# Designing a minibinder for an anti-sigma factor antagonist

The target is an anti-sigma factor antagonist from the FCB group of bacteria.

Target sequence: MKLNSREQNGVIVLELKGKIMGGPDATVLKEAIREHVNKNAKNVVIDLKEVDWMNSTGLGIMISCLKTVREAGGEMRLSNVTDKIKSLLTITKLITVVDAYNSTDEAVASIGKQ

Starting binder: SSEAAELLKEIIKDNKEEAKNMDDPEDKEFLKDFFKSLAEIFGEDGDEELKEAVEAFVKWLEEN

Predicted structure:
Amino acid sequence: MKLNSREQNGVIVLELKGKIMGGPDATVLKEAIREHVNKNAKNVVIDLKEVDWMNSTGLGIMISCLKTVREAGGEMRLSNVTDKIKSLLTITKLITVVDAYNSTDEAVASIGKQ
Amino acid sequence: SSEAAELLKEIIKDNKEEAKNMDDPEDKEFLKDFFKSLAEIFGEDGDEELKEAVEAFVKWLEEN
């Protein structure tokens, strides 16, 4: 998995590419989140546009990231969720816990809203 | 932390209700795999209380 970081309207956008499958992917993603949280940039959008596969471990990594962001007092959103990943979120009932959006612009705009 | 505990409690609650009505065996197996993976991740992070809570739910899923 590859990760690119950028900022949009005060929100950190993490653009992921490839597959989210296991431990090395968790390390990359958790380190990116920890780096931004330590700089008080605690609101995060995870952009899934170029993620072509995620297994059950990949979903577990997403929940671990959500936990880290919420512990820092921030908010996390998912953007560009494909139908396949949306199905996985639905099966695990994570769709009720993690706020998912069709676009990064919508996800960023949602930060700070009830 | 209390934030992590509340997040996990909500996830377990939602899945406990859905698991009772889940008919597709592939979906049930994916659900079990997800919670097993989550327990392992919490253990690697040193979150032993969260790991134990998830493991208890995995055992419940295997029995129900």

All structures and outcomes here are computed rather than measured, so real binding may differ.

## Design 1

Problem: Does mutating binder isoleucine 11 to methionine and isoleucine 41 to valine help or hurt?

Solution: It hurts predicted binding badly, and the starting binder remains the parent, meaning the best design so far. In the parent, Ile11 in helix 1 touches target Ile63, Leu94 and Val97, while Ile41 in helix 2 covers target Gly60 and Ile61. The mutant cannot be placed reliably on the target, and either mutation could be responsible.

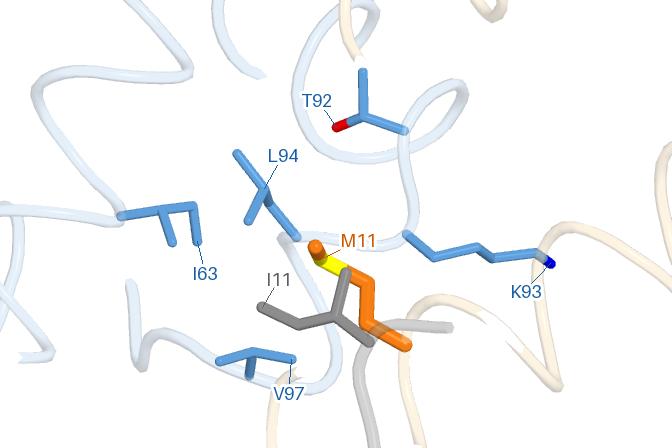
Isoleucine 11 to methionine near target Ile63, Leu94 and Val97, with the old side chain gray, the new one orange and target residues blue. The close-ups each come from a single predicted structure, whose polar contacts are dashed; a bond that most other predictions lack is treated as absent in the text.

## Design 2

Problem: How would binding shift if the binder took on alanine 4 to phenylalanine?

Solution: It is predicted to strengthen greatly, and this design becomes the parent. Ala4, in helix 1, touches only target Lys67, whereas the ring also reaches target Leu66. Burying more nonpolar surface probably outweighs the contacts lost nearby: binder Leu7 with target Leu66, binder Glu10 with target Val97, and binder Ile11 with target Ile63.

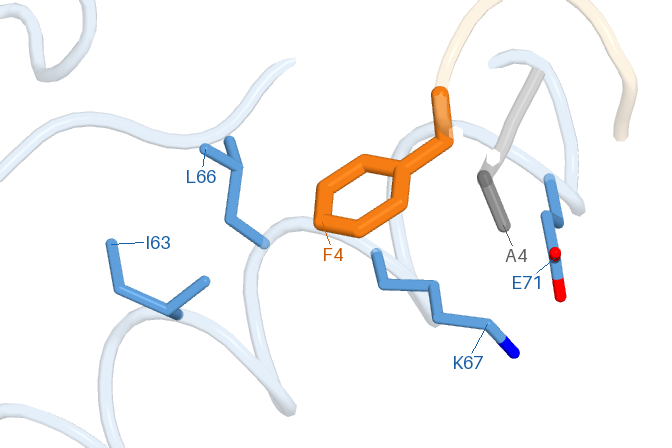
Alanine 4 to phenylalanine beside target Ile63, Leu66 and Lys67.

## Design 3

Problem: Is the glutamate 52 to arginine variant a stronger binder?

Solution: No, it is expected to bind about as well, so the parent stays. Neither side chain makes lasting contact with the target from this spot in helix 3, which may explain why reversing the charge matters so little.

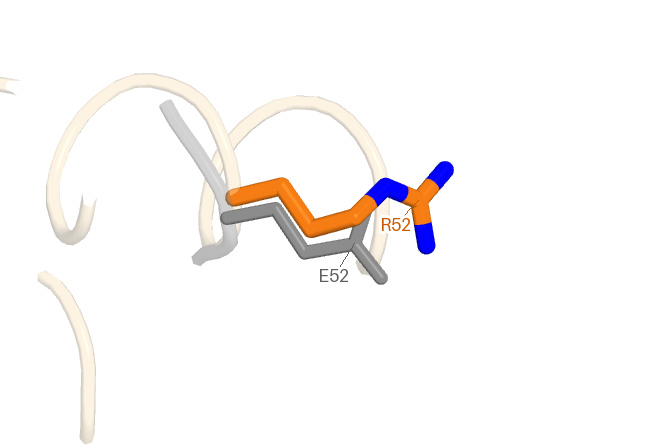
Glutamate 52 to arginine, with no target residue close enough to draw.

## Design 4

Problem: A basic question: what does serine 37 to alanine do to affinity?

Solution: It leaves predicted affinity about the same, and the parent is kept. Binder Ser37, in helix 2, rests against target Thr57 and hydrogen-bonds to it. Alanine keeps the packing without the bond, suggesting that this hydroxyl gains little by exchanging water for a partner on the target.

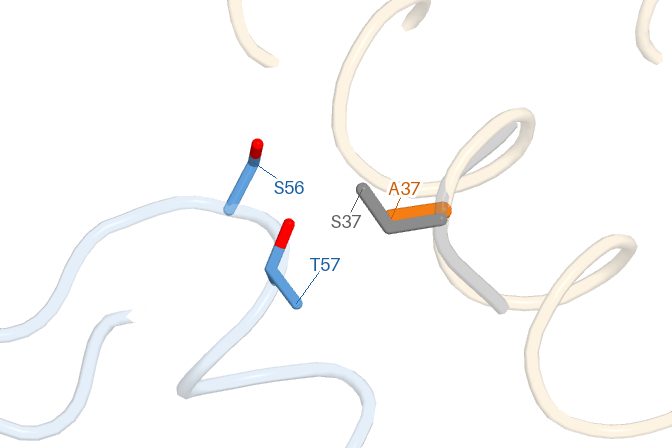
Serine 37 to alanine beside target Ser56 and Thr57.

## Design 5

Problem: Does combining aspartate 14 to isoleucine with lysine 16 to arginine help or hurt?

Solution: It helps in the prediction, and both helix 1 mutations carry forward. Ile14 lies against target Lys93, as Asp14 does, and may suit the lysine's hydrocarbon stem better. Position 16 stays clear of the target with either side chain, and binder Glu18 loses its salt bridge to target Lys93. Ile14 is the likelier contributor, but neither mutation is tested alone.

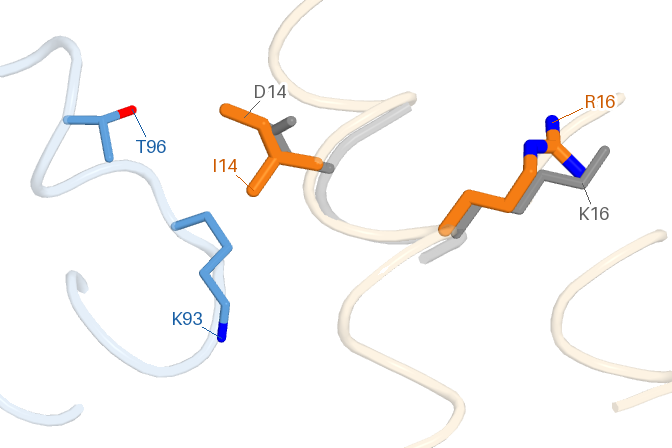
Aspartate 14 to isoleucine and lysine 16 to arginine, with target Lys93 and Thr96.

## Design 6

Problem: How would binding shift with phenylalanine 4 to isoleucine and phenylalanine 34 to isoleucine?

Solution: It would likely weaken sharply, so the parent stands. In this parent, Phe4 touches target Ile63, Leu66 and Lys67, and Phe34 in helix 2 sits among target Leu59, Gly60, Ile63, Thr92 and Leu94. No dependable complex emerges for the mutant. Shorter, branched side chains may leave gaps where the rings fit, though the two effects cannot be separated.

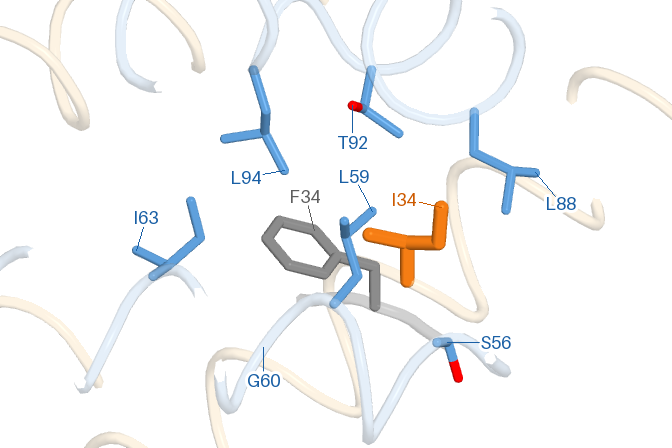
Phenylalanine 34 to isoleucine among target Leu59, Gly60, Ile63, Thr92 and Leu94.

## Design 7

Problem: Is the asparagine 15 to serine variant a stronger binder?

Solution: No, it is predicted to be weaker and is dropped. From helix 1, Asn15 hydrogen-bonds to the backbone of target Thr92 and leans on target Lys93. Serine only grazes them, apparently too short to make the bond. Binder Glu18 regains its salt bridge to target Lys93, but this does not make up the loss.

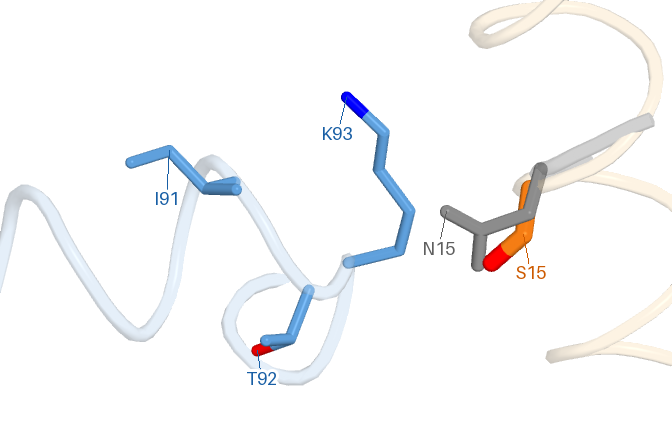
Asparagine 15 to serine beside target Thr92 and Lys93.

## Design 8

Problem: What do leucine 7 to methionine, aspartate 45 to glutamate and valine 58 to alanine together do to affinity?

Solution: They raise predicted affinity, and all three enter the parent. In helix 2, the longer Glu45 keeps aspartate's salt bridge to target Lys30 and hydrogen bond to target Ser64, and adds a salt bridge to target Lys67. Met7 touches target Val97 as leucine does, and position 58 in helix 3 remains off the interface. Binder Phe42 gains contact with target Lys67, while binder Asp47 comes near the like-charged target Glu71. The added salt bridge is a plausible cause, but no variant isolates it.

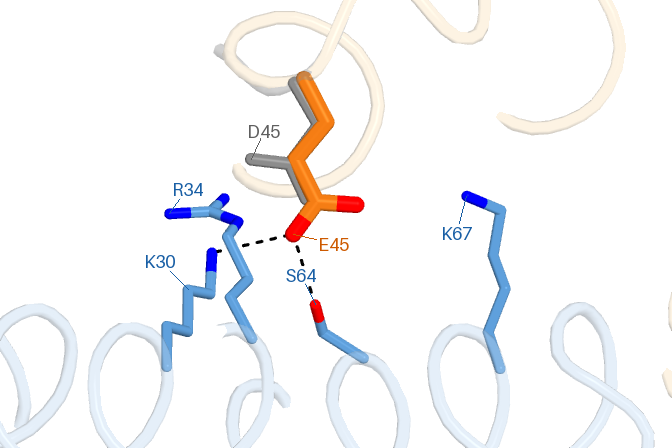
Aspartate 45 to glutamate with target Lys30, Ser64 and Lys67.

## Design 9

Problem: Does pairing isoleucine 11 to leucine with asparagine 15 to serine help or hurt?

Solution: It hurts modelled binding, and the parent is retained. Leu11 touches target Lys93 instead of Val97, and Ser15 again loses the bond to the target's Thr92 backbone. Binder Asp47 stops packing on target Lys67 and no longer sits near target Glu71. Since Ser15 alone is unfavorable, leucine's share is unclear.

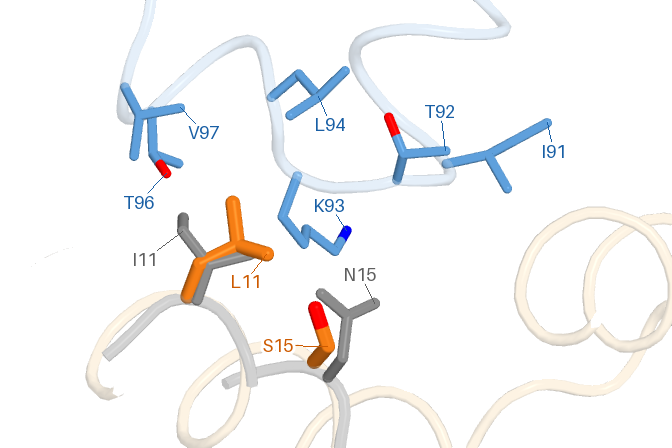
Isoleucine 11 to leucine and asparagine 15 to serine near target Thr92, Lys93 and Val97.

## Design 10

Problem: How would binding shift with phenylalanine 4 to leucine, aspartate 27 to asparagine and aspartate 33 to threonine?

Solution: It would likely weaken, so none is kept. Leu4 holds target Lys67 but misses Ile63 and Leu66. In helix 2, Asn27 keeps the contact with target Ile91, and Thr33 hydrogen-bonds to target Ser56, which aspartate only brushes.

Binder Glu3 gains a salt bridge to target Arg70, binder Ile11 shifts from target Val97 to Lys93 and Leu94, and binder Asn15 and Glu18 stop packing on target Lys93. Losing the ring may be the main cost, though any of the mutations could contribute.

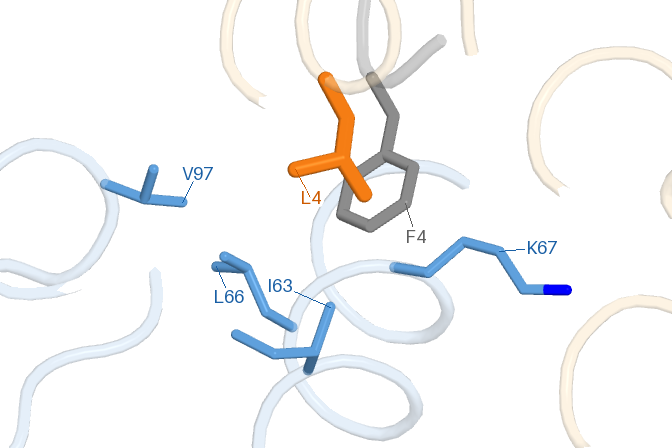
Phenylalanine 4 to leucine beside target Ile63, Leu66 and Lys67.

## Design 11

Problem: Is the lysine 32 to leucine variant a stronger binder?

Solution: No, its computed binding is about the same, and the parent stays. Position 32 in helix 2 makes no steady target contact, so leucine seems to have no target surface to cover. Binder Met7 picks up target Leu66 without evident benefit.

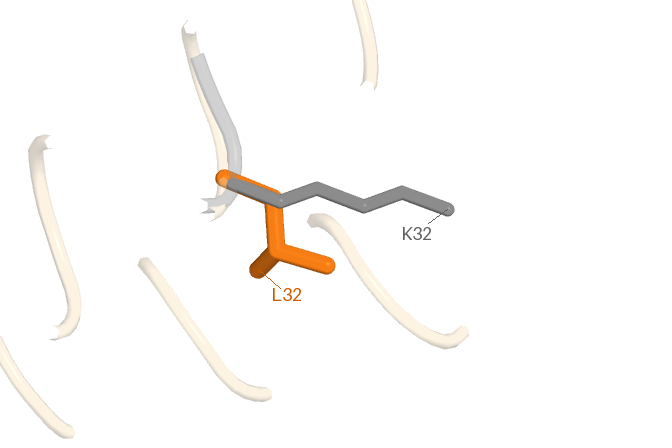
Lysine 32 to leucine, with no target residue in drawing range.

## Design 12

Problem: What do glutamate 55 to alanine and alanine 56 to glutamate do to affinity?

Solution: They leave predicted affinity essentially alone and are not adopted. The swap moves a negative charge one step along binder helix 3, where neither position engages the target before or after.

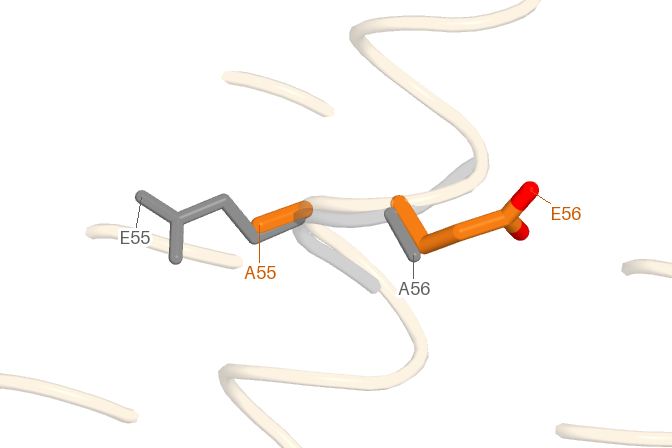
Glutamate 55 to alanine and alanine 56 to glutamate, with no target residue near enough to show.

## Design 13

Problem: Does asparagine 15 to serine together with serine 37 to alanine help or hurt?

Solution: It is expected to hurt, and the parent holds. The hydrogen bonds to the target's Thr92 backbone and to target Thr57 both disappear, as does the packing of binder Asp47 on target Lys67. The earlier single mutations point to Ser15 as the likely cause, a reminder that hydrogen bonds differ in value.

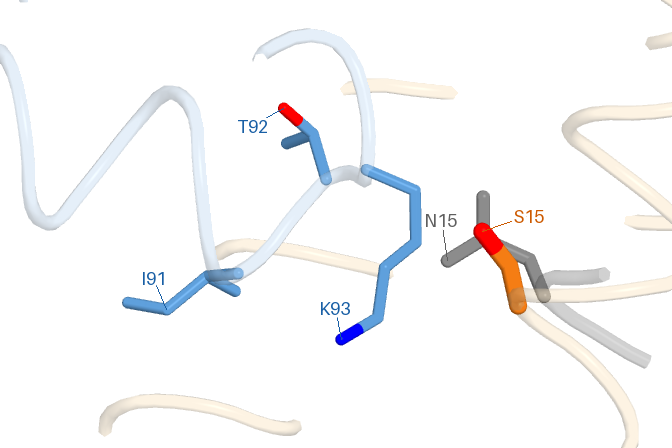
Asparagine 15 to serine near target Ile91, Thr92 and Lys93.

## Design 14

Problem: How would binding shift with lysine 32 to leucine and serine 37 to alanine?

Solution: It would probably not shift, so the parent is unchanged. Leu32 stays off the target, and Ala37 touches target Thr57 without bonding to it. Binder Met7 and Ile11 gain target Leu66 and Leu94, respectively, yet the pair appears as neutral as each mutation alone.

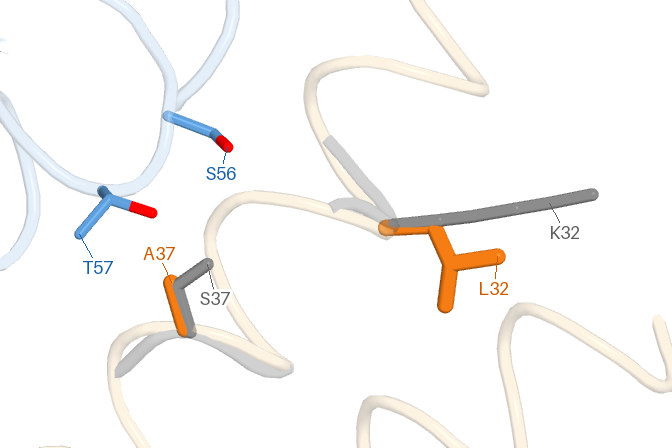
Serine 37 to alanine and lysine 32 to leucine, with target Ser56 and Thr57.

## Design 15

Problem: Is the phenylalanine 4 to tryptophan variant a stronger binder?

Solution: No, it is predicted to be weaker and is set aside. Trp4 keeps target Ile63, Leu66 and Lys67 and also reaches Arg70. However, target Lys67 loses its salt bridge with binder Glu45 and its packing with binder Asp47. The bulkier ring may disturb that lysine, so this site seems to reward fit more than size.

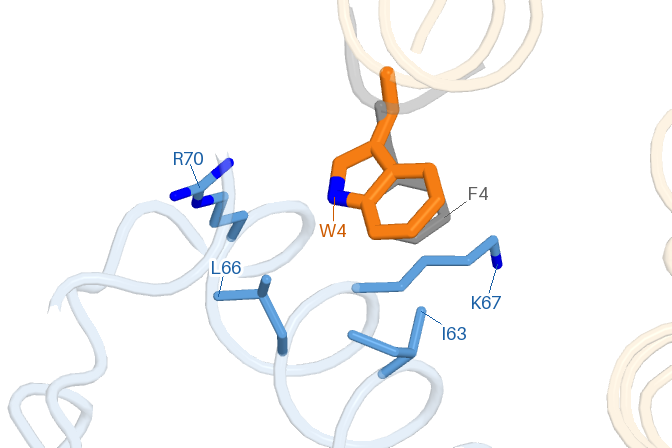
Phenylalanine 4 to tryptophan with target Ile63, Leu66, Lys67 and Arg70.

## Design 16

Problem: What does isoleucine 11 to methionine, on its own, do to affinity?

Solution: It reduces predicted affinity, and the parent keeps isoleucine. Met11 retains target Val97 and adds Lys93 and Leu94, so the contacts do not explain the loss. One possibility is that a flexible methionine costs more to hold in place than a compact isoleucine.

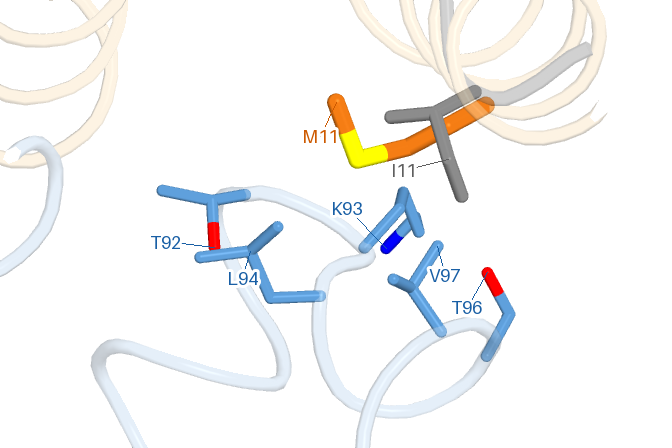
Isoleucine 11 to methionine near target Lys93, Leu94 and Val97.

## Design 17

Problem: Does combining phenylalanine 4 to alanine, phenylalanine 34 to methionine and glutamate 45 to lysine help or hurt?

Solution: It hurts predicted binding severely, and the parent stays. The mutant has no trustworthy bound arrangement. It lacks both rings that flank target Ile63, and it puts a positive charge where Glu45 pairs with target Lys30 and Lys67. Each mutation could do harm, and their shares are unknown.

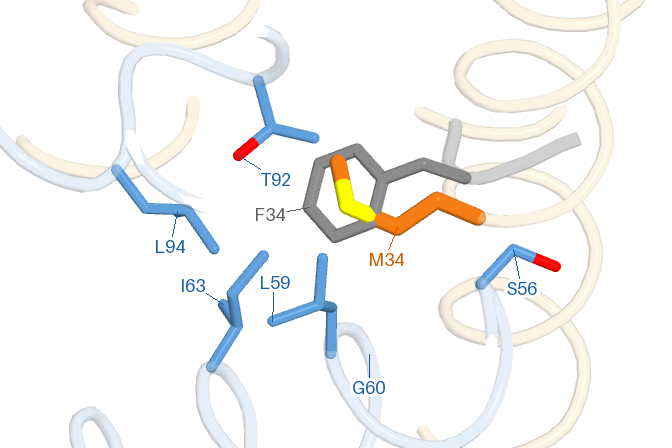
Phenylalanine 34 to methionine among target Leu59, Gly60, Ile63, Thr92 and Leu94.

## What this target wants

Design 8 is the best overall, with a confidently modelled interface and far better predicted binding than the start. Its new residues are Phe4, Met7, Ile14, Arg16, Glu45 and Ala58.

Final binder: SSEFAEMLKEIIKINREEAKNMDDPEDKEFLKDFFKSLAEIFGEEGDEELKEAVEAFAKWLEEN

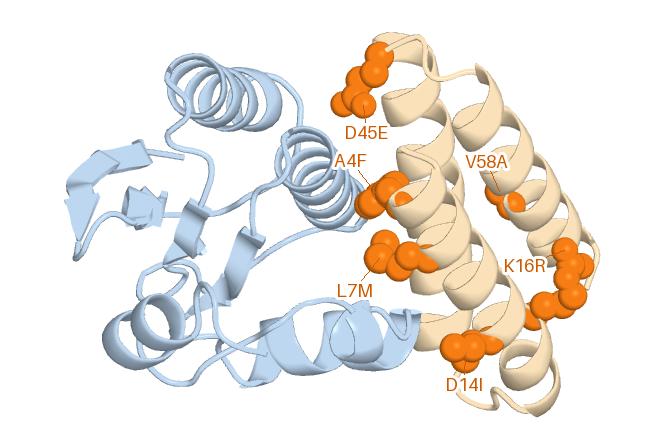
The final complex, with the target pale blue, the binder pale orange and side chains that differ from the start as orange spheres.

The predictions favor a nonpolar face built from binder helices 1 and 2. The clearest gain is phenylalanine at position 4, against target Ile63, Leu66 and Lys67. Binder Phe34 fills the site around target Leu59, Ile63 and Leu94, though it is never mutated alone. Binder Phe30, Leu31, Leu38 and Ile41 extend this face, with their individual value untested. Position 11 favors isoleucine over methionine beside target Val97.

Among polar contacts, the predictions favor binder Asn15, long enough to reach the target's Thr92 backbone. Glutamate at binder position 45, between target Lys30 and Lys67, and isoleucine at 14, against target Lys93, also look suitable, although each arrives with other mutations. Binder position 37 accepts serine or alanine, and the mutations tried at 32, 52, 55 and 56 matter little.

The predictions argue against shrinking or enlarging binder Phe4, shortening Asn15 and putting methionine at 11. Replacing Phe34 or making position 45 positive also looks risky, on the evidence of combined mutations only.